# A nanobody against a WYL domain-containing protein, one swap at a time

Here is our target, a WYL domain-containing protein from an Alphaproteobacteria bacterium, or possibly one domain of it: MAVANIHKALEEAIRTRRQVELRYMDDDGFRVFEPYVLHVLGGMHRVVSGVQVSHSQDKDMANSWGCLEVAQISEVKLREQTFRPHRGFSSFAVERYQHVTCAVDRS

And here is our starting binder, a nanobody of 125 residues: QVQLQESGGGLVQAGGSLRLSCAASGRTIRNYDMGWFRQAPGKEREFVATIYGNINITYYTDSVKGRFTISRDNAKNTVYLQMNSLKPDDTAVYYCAAVRSLGILGTSPDDYDYWGQGTQVTVSS

The two are predicted to dock like this:
């Protein structure tokens, strides 16, 4: 699965406010994730930030904010379930991200 | 609640090396962005380096790139700052800081919720 296909799937999920199932690095299972913003971290690394709805291997991560390196995502599946962006996704959070290419809007 | 304890500071000659440690307790640091800041006399606390939670990314202020390396040992719940080729301008109190990972750059002290007490590094010329 090409990295370009992963990035496009995440962009679509952000634009349509859909949850995704994704496999990250060498995790044993999928995470359910609500992607909010595609951006750069640490100057050069393409990442997606958002809410980790579930994580079967780490309960402390459930319903918590996460930042995932796109190159480390091996599989993404869009879910039919949608989400409404959290009101706490404020101008402070958006303004502090580098090189945003896609972010959720409220509608 | 995260508690942070720095160690490894001291007096060193210019060109020398030190390794700072930041032991965390209360929670695992796997999901935290961990940062090092420093404060020289008469100056504001400034960013040195960050290592981001759950991803293999680090970020450094320009003046330490190539000389300092931040790393994390999740098994020991500890973050390190390896400081090589030290200069007198590196003299400062070094602080470890932590925040639940947000995906932000993390270069402001205001980005971090938890702080250690600091450890003094003095580089003699």
């Amino acid at each position: 699965m090409a990295v370009a296909n992963i990035h496009k799937a995440l962009e679509e999920a952000i634009r349509t406010r859909r949850q995704v199932e994704l496999r990250y690095m060498d995790d044993d299972g999928f995470r359910v994730f609500e992607p909010y913003v595609l951006h750069v971290l640490g100057g050069m690394h393409r990442v997606v930030s958002g809410v980790q709805v579930s994580h079967s291997q780490d309960k402390d991560m459930a319903n918590s904010w996460g930042c995932l390196e796109v190159a480390q995502i091996s599989e993404v599946k869009l879910r039919e379930q949608t989400f409404r962006p959290h009101r706490g996704f404020s101008s402070f959070a958006v303004e502090r991200y580098q090189h945003v290419t896609c972010a959720v809007d409220r509608s | 609640q995260v508690q942070l304890q720095e160690s490894g500071g001291g007096l060193v000659q210019a060109g020398g090396s030190l390794r700072l440690s930041c032991a965390a307790s209360g929670r695992t640091i796997r999901n935290y962005d961990m940062g090092w800041f420093r404060q020289a006399p008469g100056k504001e606390r400034e960013f040195v380096a960050t290592i981001y939670g759950n991803i293999n990314i680090t970020y450094y202020t320009d003046s330490v790139k190539g000389r300092f390396t931040i790393s994390r040992d999740n098994a020991k719940n500890t973050v390190y700052l390896q400081m090589n080729s030290l200069k007198p301008d590196d003299t400062a109190v070094y602080y470890c800081a932590a925040v639940r990972s947000l995906g932000i750059l993390g270069t402001s002290p205001d980005d971090y919720d938890y702080w250690g007490q600091g450890t003094q590094v003095t580089v003699s010329s």

We number each chain sequentially, without an antibody numbering scheme. Every structure and binding outcome here is computed rather than measured.

The site spans target strands bearing Leu41, His45, Trp65 and Cys67, nearby loops, and a helix bearing Arg96. The binder's CDR1 loop reaches target Asp58, CDR2 lies around Leu41, and CDR3 runs from Trp65 across to Arg96, Tyr97 and Gln98. We compare each mutant with the best design so far, which we call the parent sequence.

## 1. I104Y

So, I104Y versus the parent sequence: they are predicted to bind about the same. The binder's Ile104, in CDR3, rests against target Arg96 and Tyr97, and tyrosine has the same partners. There appears to be room for a ring, but it brings no clear benefit in this setting. We keep isoleucine.

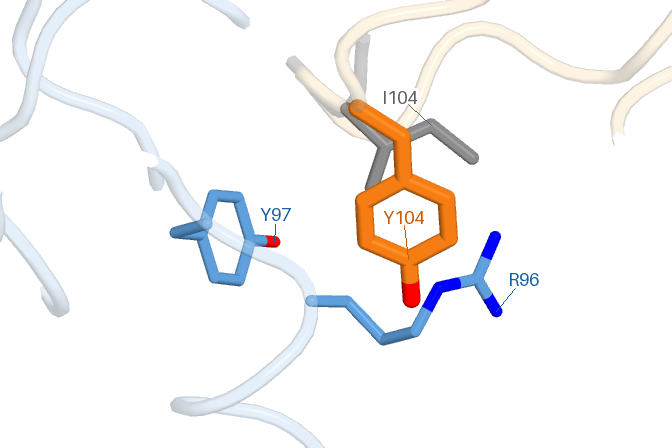
I104Y beside target Arg96 and Tyr97, with the old side chain gray, the new one orange and target residues blue. In every panel, a dashed line is a polar contact in that particular model; the text counts only contacts that most of the models share.

## 2. R30I

The binder with R30I is predicted to underperform the parent sequence. Its Arg30, in CDR1, forms a salt bridge with target Asp58. Isoleucine is short and uncharged, and the model cannot place it reliably. Losing the charge pair is the likely cost, so arginine stays.

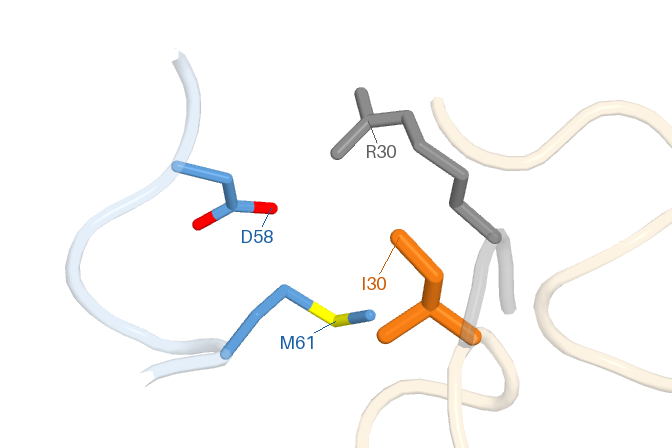
R30I with target Asp58 and Met61.

## 3. R100Y

Of the two, the parent sequence and the R100Y mutant, the better predicted binder is the parent. The binder's Arg100, in CDR3, only grazes target Asp60 and Ser64, and the tyrosine's position is uncertain. A positive charge near an aspartate may help even without a salt bridge, but such faint contacts don't settle the cause.

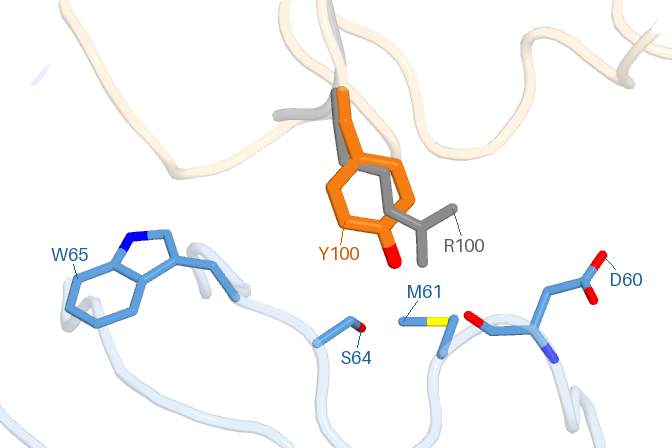
R100Y, laid onto the earlier design's pose, with target Asp60, Met61, Ser64 and Trp65.

## 4. G103H

With G103H, we get a predicted gain in affinity. The binder's Gly103, in CDR3, sits at the edge of contact with target His39, Leu41, Ser49, Trp65, Cys67 and Tyr97. Histidine reaches across to pack against Leu41 and Cys67, probably filling space that glycine leaves empty.

Other parts of the binder adjust too. Ile55 and Ile57 gain contact with target Glu69, and Ile57 also meets Leu41, while Leu102 stops packing against Trp65. This mutant becomes the parent sequence.

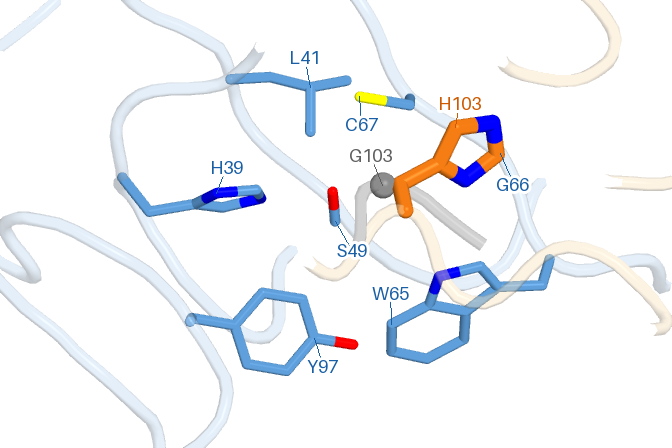
G103H among target His39, Leu41, Ser49, Trp65, Gly66, Cys67 and Tyr97.

## 5. Y52G

Now Y52G versus the parent sequence: the mutant is predicted to bind far more weakly. The binder's Tyr52, in CDR2, lays its ring against target Leu41. Glycine removes the side chain, and the model no longer settles on a trustworthy arrangement. We can infer that exposing the leucine, and perhaps loosening the loop, is costly.

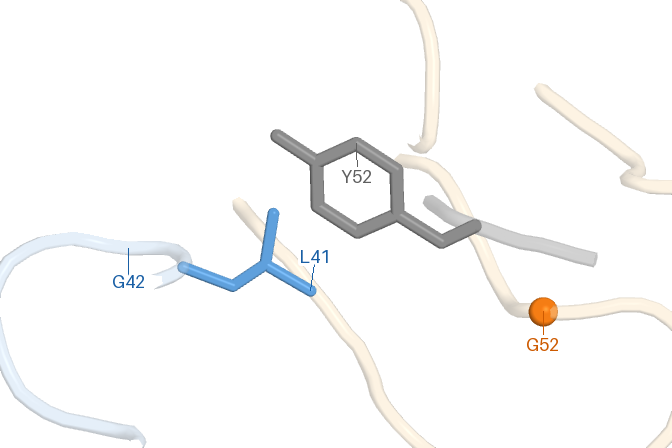
Y52G with target Leu41 and Gly42.

## 6. S101Q

The binder with S101Q falls far short of the parent sequence in predicted binding. Its Ser101, in CDR3, just brushes target Trp65, whereas glutamine makes a hydrogen bond to that residue's backbone. The contacts look improved, so they don't explain the loss. Perhaps the larger side chain disturbs the way the loop sits. We keep serine.

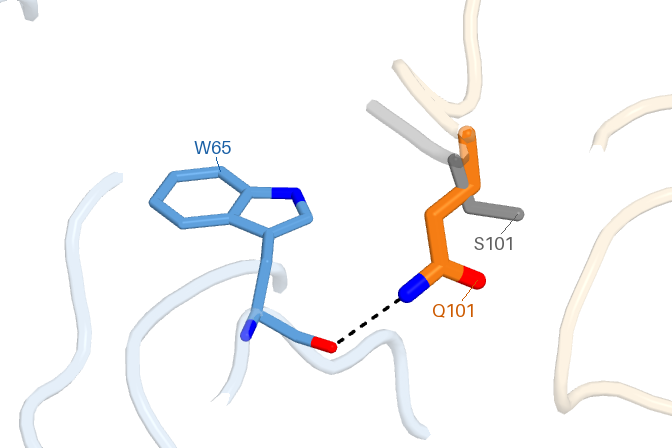
S101Q beside target Trp65.

## 7. T58I

Between the parent sequence and T58I, neither is the better predicted binder. The binder's Thr58, in CDR2, has only a glancing contact with target Gly42, and so does isoleucine. Trading a hydroxyl for more hydrocarbon seems to matter little at this fringe of the interface. Threonine stays.

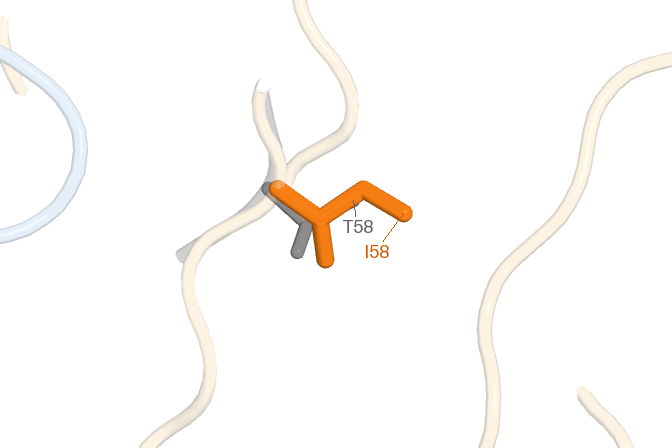
T58I, with no target residue close enough to be drawn.

## 8. Y52W

For Y52W, predicted affinity is about level with the parent sequence. Tryptophan keeps the binder's contact with target Leu41 and extends to Gly42, while the binder's Tyr59 loses a contact the parent has with target Gly43. Gain and loss may cancel. Like tyrosine, tryptophan offers a broad aromatic face and a hydrogen-bond donor, which may be why it is tolerated. We retain tyrosine.

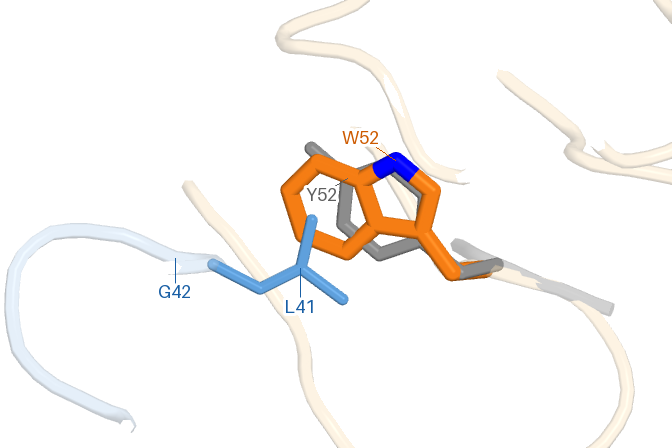
Y52W with target Leu41 and Gly42.

## 9. I104Y

So, I104Y again, this time versus a parent sequence carrying His103: the mutant is predicted to bind tighter. Tyrosine still lies against target Arg96 and Tyr97, where a flat ring suits both arginine and an aromatic neighbor. The new contacts appear elsewhere in the binder's CDR3. Leu102 packs against target Trp65 again, Leu105 forms a backbone-to-backbone hydrogen bond with target Arg96, and Asp110 also bonds to Arg96 through a backbone group.

The same swap was neutral beside Gly103, which suggests that histidine and tyrosine seat the loop together. Our parent sequence now carries G103H+I104Y.

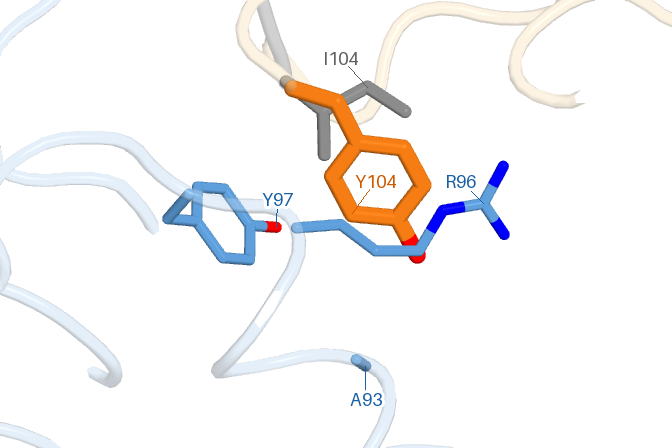
I104Y with target Ala93, Arg96 and Tyr97.

## 10. Y59H

The binder with Y59H is predicted to underperform the parent sequence by a wide margin. Its Tyr59, in CDR2, lies over target Gly42 and Gly43, while histidine reaches only Gly42. Glycines leave their backbone open to a flat ring, and the smaller, more polar histidine probably covers that surface less well.

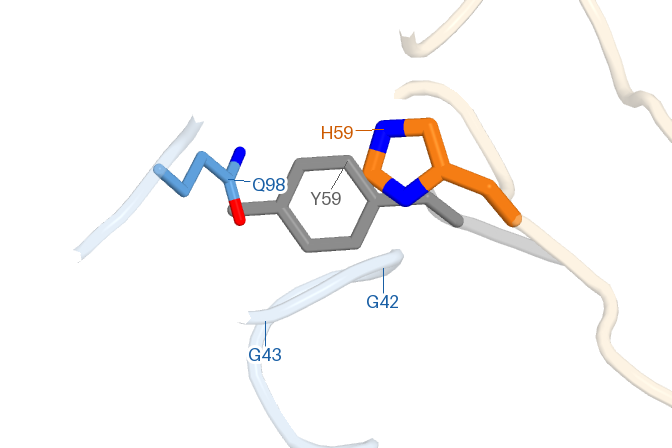
Y59H with target Gly42, Gly43 and Gln98.

## 11. I55Q

Of the parent sequence and the I55Q mutant, the parent is the better predicted binder by far. In the parent, the binder's Ile55, in CDR2, nestles against target Cys67 and Leu68. Glutamine has no well-defined placement. A flexible side chain with a polar tip is presumably a poor substitute on this nonpolar patch.

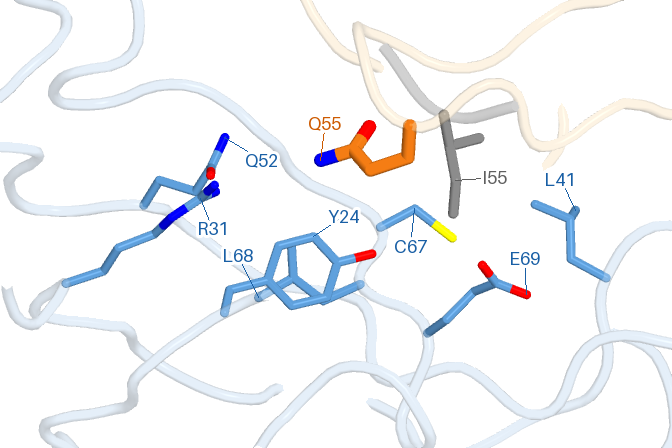
I55Q among target Tyr24, Arg31, Leu41, Gln52, Cys67, Leu68 and Glu69.

## 12. Y52H

Y52H brings a large predicted loss of affinity. The binder's tyrosine covers target Leu41, but the model is unsure where histidine goes. Since tryptophan is tolerated here, the smaller ring may simply lack the surface or reach that this position needs.

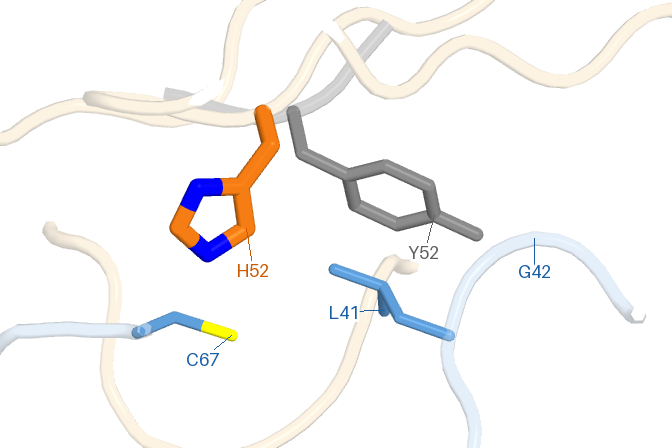
Y52H with target Leu41, Gly42 and Cys67.

## 13. Y104N

Take Y104N versus the parent sequence: the mutant is expected to bind much more weakly. The binder's Asn104 still touches target Arg96 and Tyr97, as isoleucine and tyrosine do, so the partners alone don't explain the drop. The likely difference is that a small polar amide offers them much less nonpolar surface.

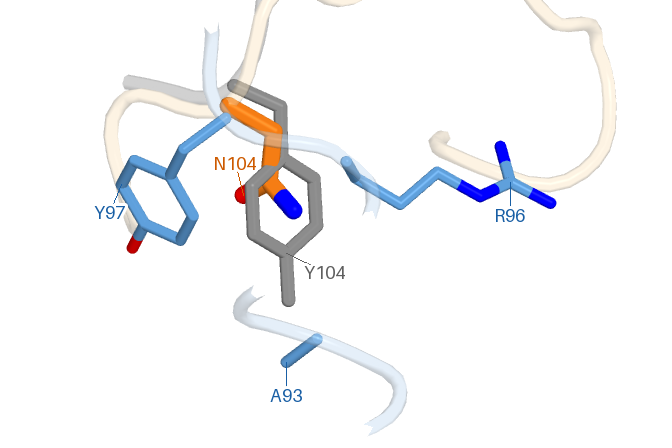
Y104N with target Ala93, Arg96 and Tyr97.

## 14. H103V

The binder with H103V trails the parent sequence badly in predicted binding. Its His103 fits against target Leu41 and Cys67, while valine cannot be positioned with confidence. Nonpolar partners apparently do not welcome just any nonpolar side chain. Valine branches close to the backbone and may strain a loop that accepts both glycine and histidine.

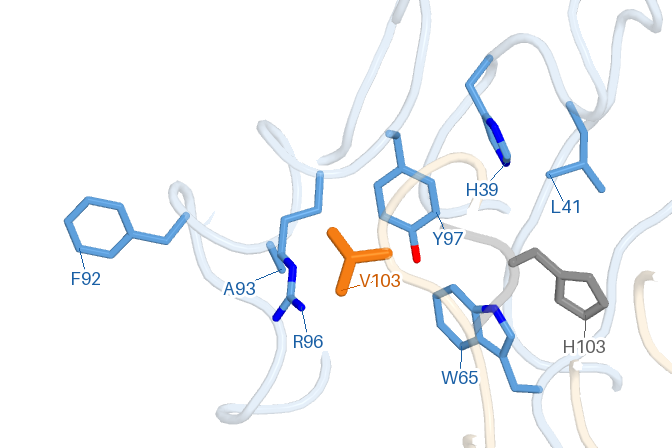
H103V, laid onto the earlier design's pose, among target His39, Leu41, Trp65, Phe92, Ala93, Arg96 and Tyr97.

## 15. S101N

Between the parent sequence and S101N, the prediction strongly favors the parent. The binder's serine makes only light contact with target Trp65, and asparagine gives no dependable geometry. Both amides now fare badly here, which suggests that CDR3 needs a small residue at this point, perhaps for its own shape.

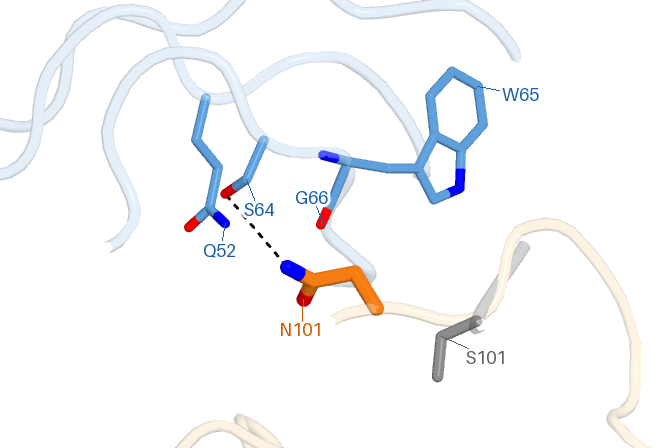
S101N with target Gln52, Ser64, Trp65 and Gly66.

## 16. Y59R

With Y59R, predicted affinity drops sharply. The binder gives up the ring covering target Gly42 and Gly43, and the arginine's placement is unresolved. Together with histidine, this suggests that the glycine loop prefers a broad, uncharged ring to a smaller or charged replacement.

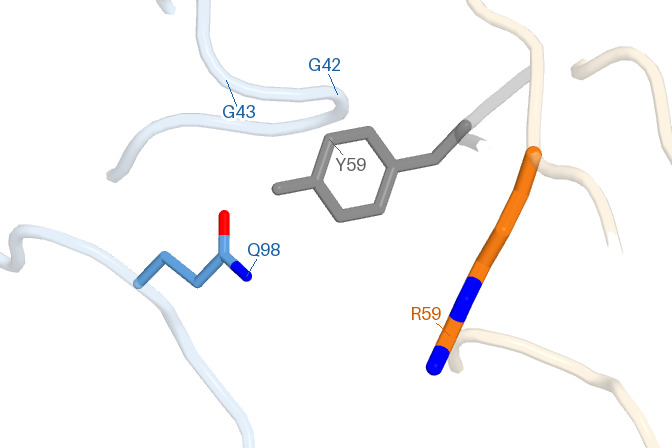
Y59R with target Gly42, Gly43 and Gln98.

## 17. Y52F

So, Y52F versus the parent sequence: the mutant is predicted to bind far more weakly. Phenylalanine lacks only the hydroxyl of the binder's Tyr52, yet it finds no reliable position, and the ring's contact with target Leu41 doesn't explain why. Tyrosine and tryptophan both pair a large ring with a polar group, while glycine, histidine and phenylalanine each lack at least one. That combination may matter, though we see no hydrogen bond to the target to confirm it.

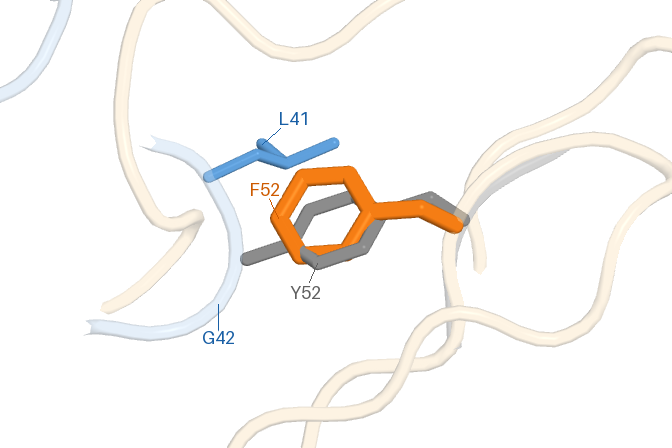
Y52F, laid onto the earlier design's pose, with target Leu41 and Gly42.

## The resulting design

The best design overall carries G103H+I104Y. It is predicted to bind far better than the starting nanobody, and its modelled interface is moderately confident.

Here is its sequence: QVQLQESGGGLVQAGGSLRLSCAASGRTIRNYDMGWFRQAPGKEREFVATIYGNINITYYTDSVKGRFTISRDNAKNTVYLQMNSLKPDDTAVYYCAAVRSLHYLGTSPDDYDYWGQGTQVTVSS

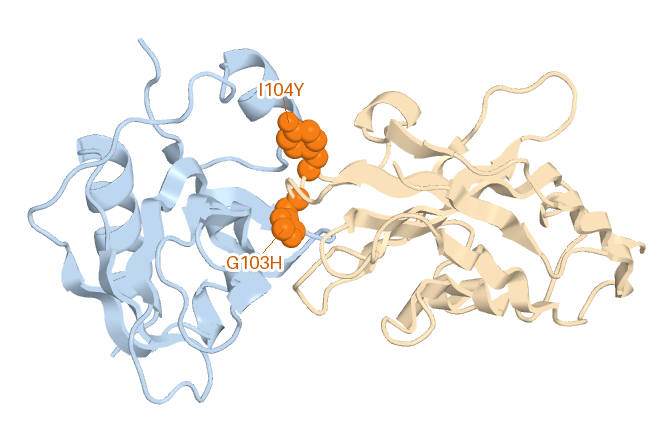
The whole final complex, with the target pale blue, the binder pale orange and the side chains that differ from the start as orange spheres.

## What this target wants from a binder

In CDR3, the predictions favor histidine at 103 against target Leu41 and Cys67, and, alongside it, tyrosine at 104 against target Arg96 and Tyr97. The binder's Leu102, Leu105 and Asp110 add hydrogen bonds involving backbone groups, and its Asp111 forms a salt bridge with target Arg96, although none of these is tested by a swap.

In CDR2, they favor tyrosine or tryptophan at 52 over target Leu41, nonpolar isoleucine at 55 against target Cys67 and Leu68, and tyrosine at 59 over the target's glycine loop. The binder's Ile57, also untested, adds packing, while position 58 accepts threonine or isoleucine. In CDR1, they favor arginine at 30, paired with target Asp58.

The predictions argue against replacing the binder's Arg30 with isoleucine or Arg100 with tyrosine, enlarging Ser101 to an amide, or putting valine at 103. They also disfavor polar amides at 55 and 104, histidine or arginine at 59, and anything smaller than tyrosine at 52, even phenylalanine. Overall, they favor well-fitted rings and nonpolar side chains across the site, with complementary charges facing target Asp58 and Arg96.